The target is a thioesterase superfamily protein from Desulfococcus.

Target sequence: MEHPEESTAQEFTVDIDVRFRDLDAMGHVNNAVYFTYFEEGRKYFFYHLMQSQSAADFPFILARAECDYRRPIQLADPLSLRMHVSEMGGKSFILTYRLVHREDPSIVFATGKTVQVSYDYANQRTMTTSPEIRAKLAPYTAADAAR

Starting nanobody (VHH), numbered sequentially along the chain: QVQLVESGGGPVEAGGSLRLSCAASGRTFSIASFAWFRQAPGKEREFLSVLNLILNRTSIADSVKGRFTMSRDPAKITVYLQMNGLKPEDTAVYYCAARYRFSKRLYPGESDYDDWGQGTQVTVSS

Computed backbone of the complex, before any changes:
């Protein structure tokens, strides 16, 4: 039996560079910085998805972020952040992240999730995710993620 | 996996121009960048240009700057290499390549690319 994820959804993948300033006194990436890595990957995912670098073209707010820490990251670790849509609701979707070794993805440093909610900034309320955005998310959406 | 097909090569006289095309099919939404390389007989593959689709930025190798331009068709998954002022030393097989992982860095090495076309021959007569 093959991994179900390999046959149904593609991942968006970003190379992440560990900066010296990311390290704490123990020589490991600080636990809060992992969320900055998720944010950087999510930013480029949106650039890709909307074909725009304008924040006005990203009608989303972040409702939740979480991270499970599996292995400390050191300065020399070459990171790859892999993400896909793991749940798709009417107004929201969940991105799932795997922060892995770039050359050996079986080495997992962290996993995480963020909840994005479609938001109408002009009227200051949540809204249903548009069919256009839903279609753009579909290649990255796991087969069992709908609803 | 994508399939890349180059076209537009052929014989051309020195000083002439050619436009190469690279058409992508398959899982094309996954492509983060396209690159052009060439390989002259007896030489290693040489990086020519890259288009980063996510940042919408193009870089071109110094050796061909001012003569070669890379562009894309926004309506299709097709990239182009416009070659002007061709010289006999431009004679080579020209390859299109695709990279799936996004990075802000320039990756001029052939090992940095995931899928390659079969190549198209450009022959510049003197």

All structures and outcomes described here are model predictions, and none has been checked by experiment.

The first mutant carries A32L in the binder's CDR1, and it is expected to enhance affinity greatly. The original alanine makes no steady contact with the target, whereas leucine reaches the rings of target F12 and H48. The likely explanation is that the larger hydrophobic side chain fills space that a methyl group leaves empty. Binder R101 loses its salt bridge to target D15 along the way, but the trade appears well worth it. A32L becomes the running best.

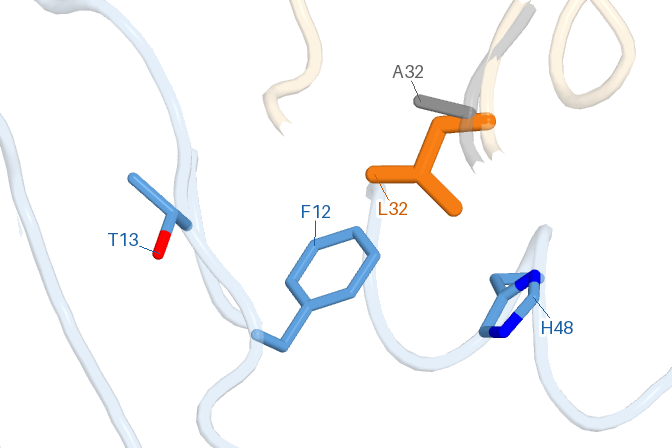
A32L beside target F12, T13 and H48, with the old side chain in gray, the new one in orange and the target's residues in blue. Each close-up shows one of several predicted models, with close polar atoms joined by dashes; only those that persist from model to model count as bonds in the text.

F102I, in CDR3, is predicted to destabilize the complex severely. Binder F102 forms backbone-to-backbone hydrogen bonds with target T13 and D15, which lie in a strand, and rests against target V14 and Y44. Isoleucine keeps all of this and also touches target F12. Nearby, binder I54 loses its contact with F12, while binder L55 gains one with Y44. These small shifts do not explain so large a penalty, though a flat aromatic ring may fit between the strand and the Y44 helix better than a branched aliphatic group does. F102 stays.

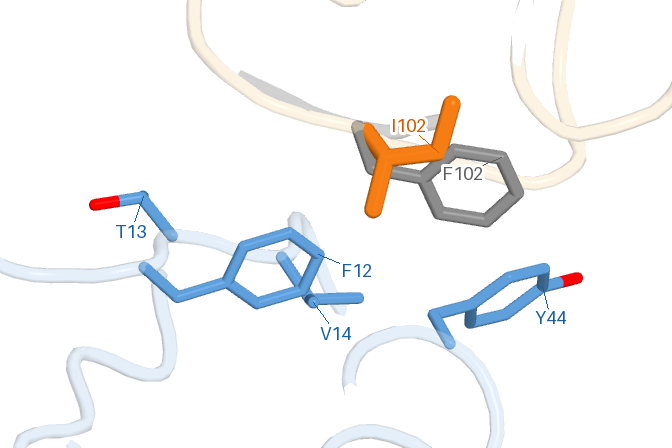
F102I, shown with target F12, T13, V14 and Y44.

With S30R in CDR1, the predicted effect is positive. Serine already hydrogen bonds to Q10, in a loop of the target. Arginine preserves that bond and also lies against the glutamine. No salt bridge appears, so the benefit plausibly comes from the extra surface of the long side chain more than from its charge. The running best now carries A32L and S30R.

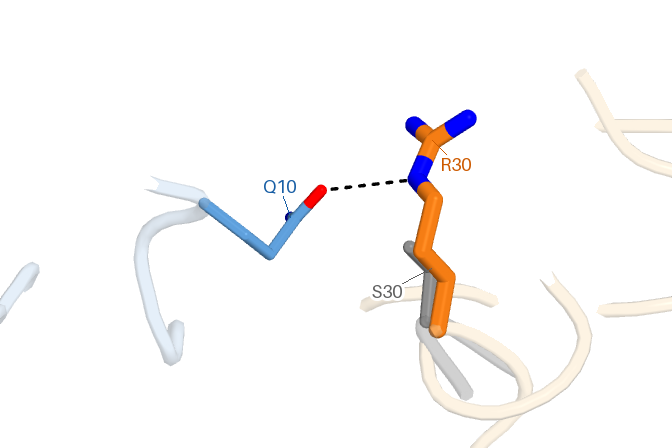
S30R next to target Q10.

Making R101W in CDR3 is expected to reduce affinity. In the running best, this arginine leans on target T13. Tryptophan covers both T13 and D15, and binder Y107 picks up a hydrogen bond to target R102. However, the salt bridges from binder R99 to target D15 and from binder K104 to target E40 both disappear. A bulky neutral ring seems to unsettle the loop's charge pairing with these acidic residues, at a cost that the added packing cannot repay. The arginine is retained.

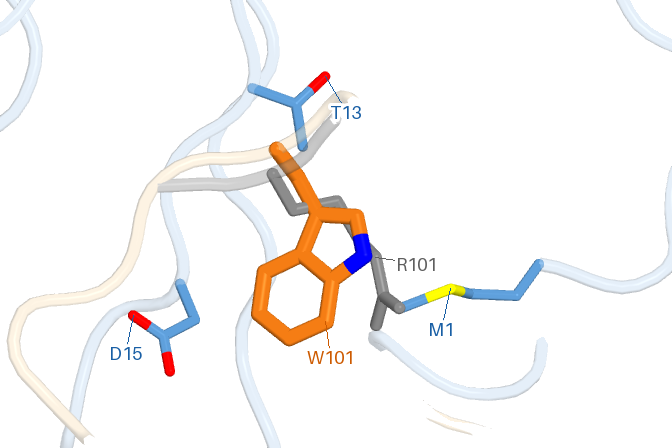
R101W with target M1, T13 and D15.

The next mutant has L55G in CDR2, and the modelled interface deteriorates. Binder L55 makes a backbone hydrogen bond with target Q53, whereas glycine hardly reaches that residue. A side chain can matter even when the bond involves backbone atoms: leucine may help hold this part of the loop in position, while glycine allows it much more freedom. The running best is unchanged.

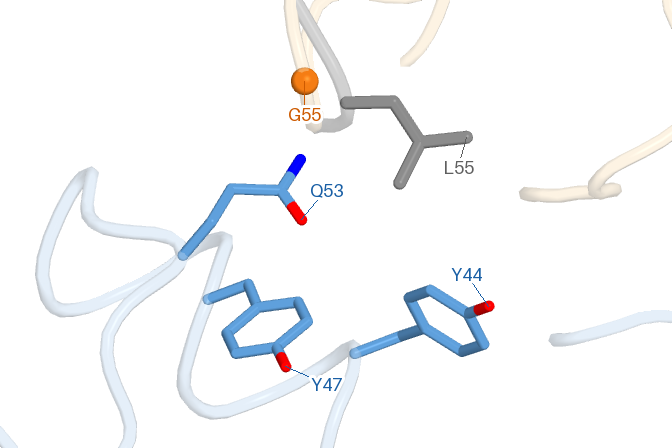
L55G near target Y44, Y47 and Q53.

At the neighbouring CDR2 position, I54T has a negative predicted effect. The isoleucine sits in an aromatic cluster made of target F12, from the strand, and target Y44, Y47 and H48, from a helix. Threonine still touches Y47 and H48 and adds a hydrogen bond to H48, but it lets go of F12 and Y44. Elsewhere, binder F29 loses its backbone hydrogen bond to H48, binder L53 gains one to target Q51, and binder F102 comes into contact with F12. On balance, the cluster appears to prefer hydrophobic coverage to a new polar bond, and I54 is kept.

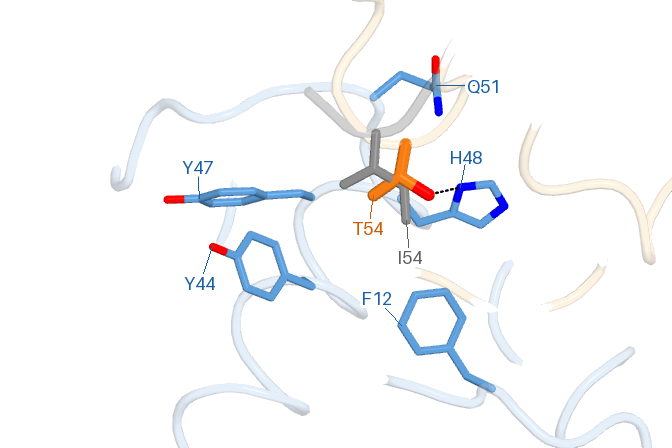
I54T among target F12, Y44, Y47, H48 and Q51.

L55S is predicted to destabilize the complex strongly. As with glycine, the backbone hydrogen bond to target Q53 gives way to a glancing contact. Serine is less flexible than glycine, so extra loop freedom cannot be the whole story. Both mutations remove leucine's nonpolar bulk, which touches target Y44 in the starting design and may help seat CDR2. The contacts do not show why serine fares worse, and the mutation is dropped.

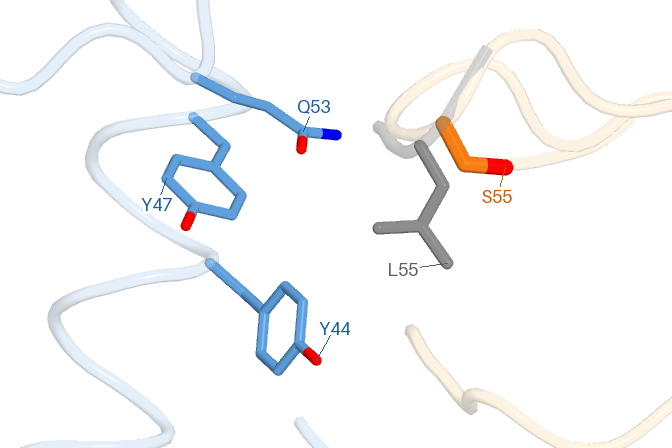
L55S, drawn with target Y44, Y47 and Q53.

For F102T in CDR3, the predicted effect is strongly negative. The mutant has no reliably modelled binding arrangement, so there are no new contacts to compare with phenylalanine's strand pairing and its packing against target V14 and Y44. Threonine and isoleucine are both branched at the beta carbon and both lack a ring. Their shared outcome suggests that this site depends on the size and shape of phenylalanine, which remains in place.

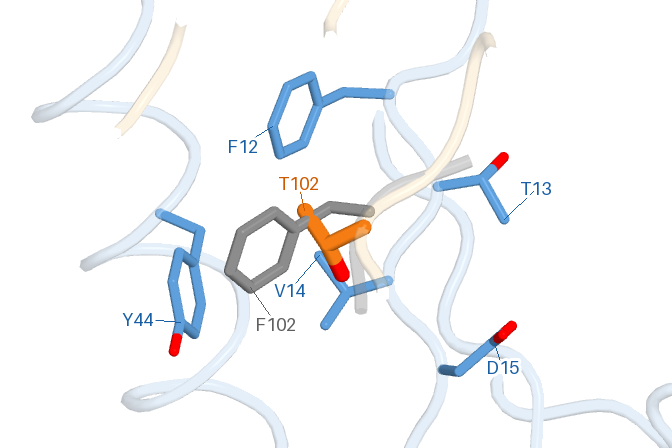
F102T alongside target F12, T13, V14, D15 and Y44.

I54H in CDR2 is expected to reduce affinity sharply. Here too, the binder cannot be placed on the target with confidence. Histidine might seem a reasonable partner for the aromatic residues around I54, but it is flatter and more polar than isoleucine, and its ring nitrogens need hydrogen-bond partners when buried. Together with I54T, this points to a preference for a nonpolar side chain. The running best keeps its isoleucine.

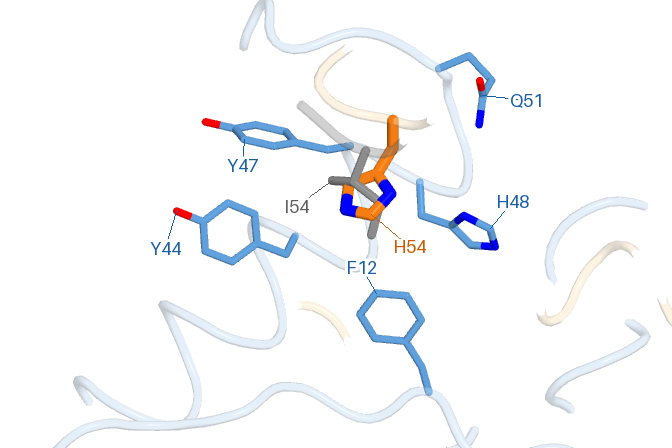
I54H with target F12, Y44, Y47, H48 and Q51.

When R30P is introduced in CDR1, the modelled interface deteriorates. Proline still lies against target Q10, but it lacks the hydrogen bond that both serine and arginine make. The salt bridge between binder K104 and target E40 is lost as well. Proline has no hydrogen-bond donor and restricts the backbone, and either feature could contribute. R30, which offers both bonding and packing, is carried forward.

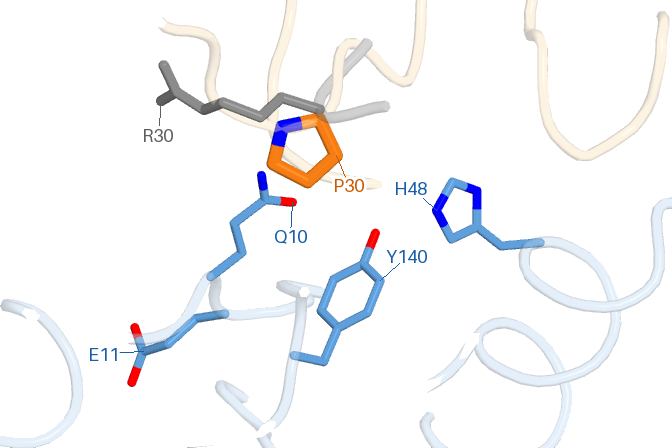
R30P near target Q10, E11, H48 and Y140.

The CDR3 double mutant R99G and F102W is predicted to destabilize the complex greatly. No dependable bound structure emerges. Glycine removes the side chain that forms a salt bridge with target D15, while tryptophan puts a larger ring system where phenylalanine meets target V14 and Y44. Lost charge pairing, a looser loop and crowding are all possible causes. Neither mutation is tested alone, so the blame cannot be divided, and neither is adopted.

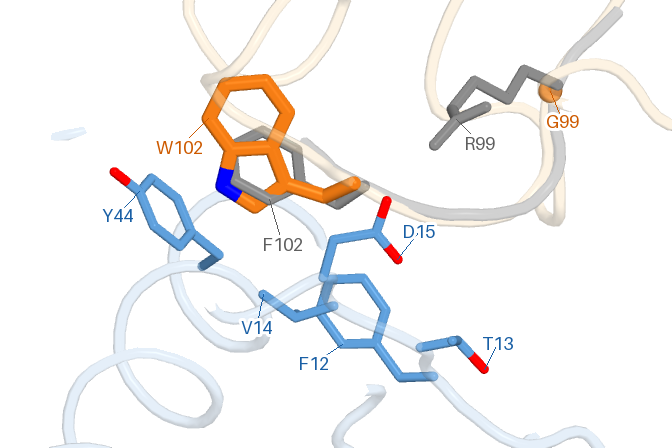
F102W and R99G, shown with target F12, T13, V14, D15 and Y44.

Combining L55Y in CDR2 with S103H in CDR3 gives a strongly negative predicted effect. Tyrosine spreads over target Y44, Y47 and Q53, and the backbone hydrogen bond to Q53 passes from binder position 55 to I54. Histidine keeps serine's contact with target D15 and adds a hydrogen bond to target D17. Binder R101 regains its salt bridge to D15, while binder K104 loses contact with Y44. These contacts look mostly favorable and do not account for the result. Either larger side chain might introduce strain or bury polar atoms poorly. Both mutations are discarded.

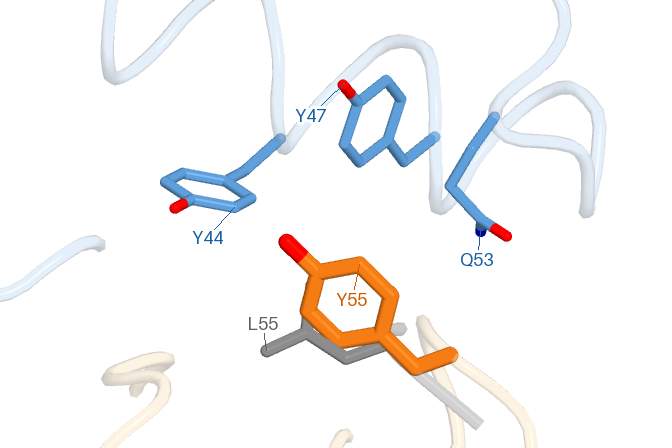
The L55Y mutation of the double mutant, with target Y44, Y47 and Q53.

L55N, on its own, is expected to reduce affinity by a wide margin. Asparagine is close to leucine in size, yet it only grazes target Q53, and the backbone hydrogen bond is gone. Glycine, serine and asparagine all give this same pattern, which suggests that leucine's hydrophobic character, and not merely its volume, helps position the loop. L55 stays in the running best.

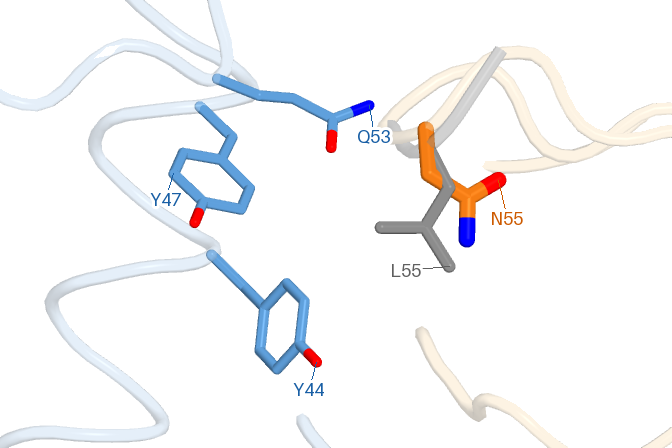
L55N beside target Y44, Y47 and Q53.

The modelled interface deteriorates when L32A in CDR1 is paired with Y107R in CDR3. Returning to alanine gives up the packing against target F12 and H48. At position 107, tyrosine's hydrogen bond to target D15 becomes a salt bridge, but the new arginine also sits close to target R102, where the like charges may repel. The earlier A32L result makes the missing leucine a likely contributor, while the separate effect of Y107R remains unknown. Neither change is kept.

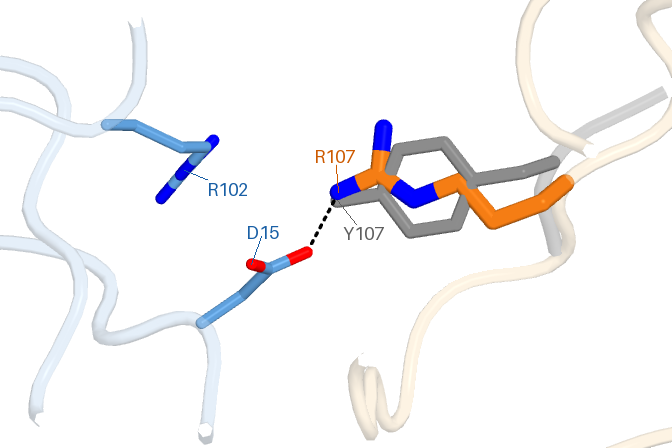
The Y107R mutation of the double mutant, with target D15 and R102.

F29V in CDR1 together with I54A in CDR2 is predicted to destabilize the complex severely. Valine still touches target P139 and Y140, but it loses phenylalanine's contact with target Q10 and the backbone hydrogen bond to target H48. Alanine retains only H48 from the aromatic cluster. The hydrogen bond from binder R30 to Q10 and the salt bridge from binder K104 to target E40 also go. A new hydrogen bond from binder R72 to target Q51 and contact between binder F102 and target F12 evidently do not compensate. Shrinking both hydrophobic side chains probably leaves the interface underpacked, though their shares cannot be separated. The running best stands.

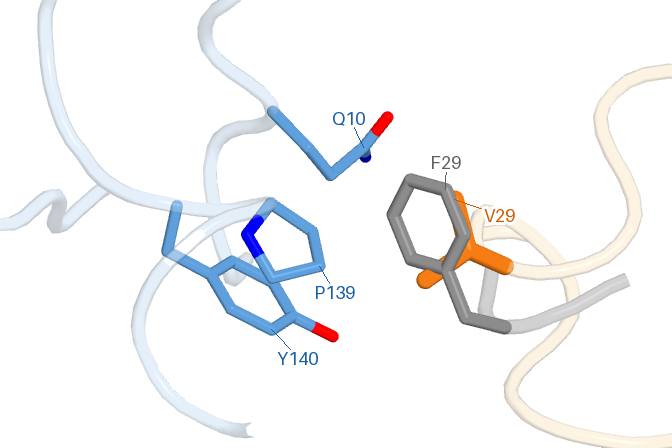
The F29V mutation of the double mutant, with target Q10, P139 and Y140.

With Y107G and P108T together in CDR3, the modelled interface improves. Glycine gives up tyrosine's hydrogen bond to target D15, and position 108 has no steady target contact as either proline or threonine. The partners of D15 change, however: binder R101 forms a salt bridge to it and binder S103 adds a hydrogen bond, while binder R99 loses its salt bridge. Replacing a bulky ring and a rigid proline may let CDR3 settle more comfortably against the target strand. The benefit belongs to the pair, and both mutations join the running best.

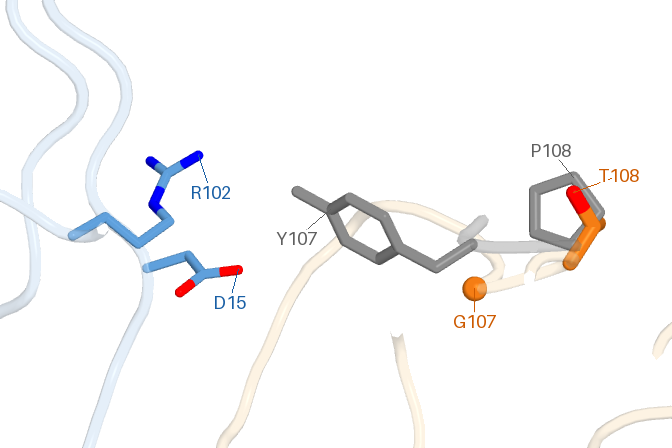
Y107G and P108T, shown with target D15 and R102.

The best design overall carries S30R, A32L, Y107G and P108T, and together these are expected to enhance affinity greatly over the starting nanobody.

Final sequence: QVQLVESGGGPVEAGGSLRLSCAASGRTFRILSFAWFRQAPGKEREFLSVLNLILNRTSIADSVKGRFTMSRDPAKITVYLQMNGLKPEDTAVYYCAARYRFSKRLGTGESDYDDWGQGTQVTVSS

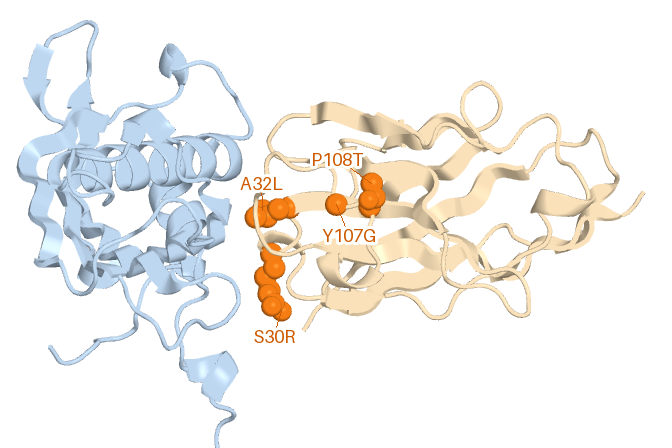
The whole final complex, with the target in pale blue, the binder in pale orange and the side chains that differ from the start as orange spheres.

For this target, the predictions favor close-fitting hydrophobic side chains over the aromatic patch of F12, Y44, Y47 and H48. On the binder, that means leucine at 32 and isoleucine at 54, with leucine at 55 supporting the backbone hydrogen bond to target Q53. Binder position 102 is best left as phenylalanine, pairing its backbone with target T13 and D15 while packing against V14 and Y44. In CDR1, arginine at 30 both bonds to and lies along target Q10. Binder F29 covers target P139 and Y140, although its importance is only probed in a double mutant.

Around the target's acidic residues, the predictions favor positive or hydrogen-bonding groups in CDR3: binder R101 and S103 at target D15, binder K104 at target E40, and binder R105 at target D17. Glycine at 107 with threonine at 108 appears to help indirectly. The changes predicted to hurt are polar residues at 54, small or polar residues at 55, beta-branched residues at 102, tryptophan at 101 and proline at 30. Extra bulk is disfavored at 55 and 103 together, even though it adds contacts, and its clearest predicted benefit is at 32, where the original side chain falls short of the target.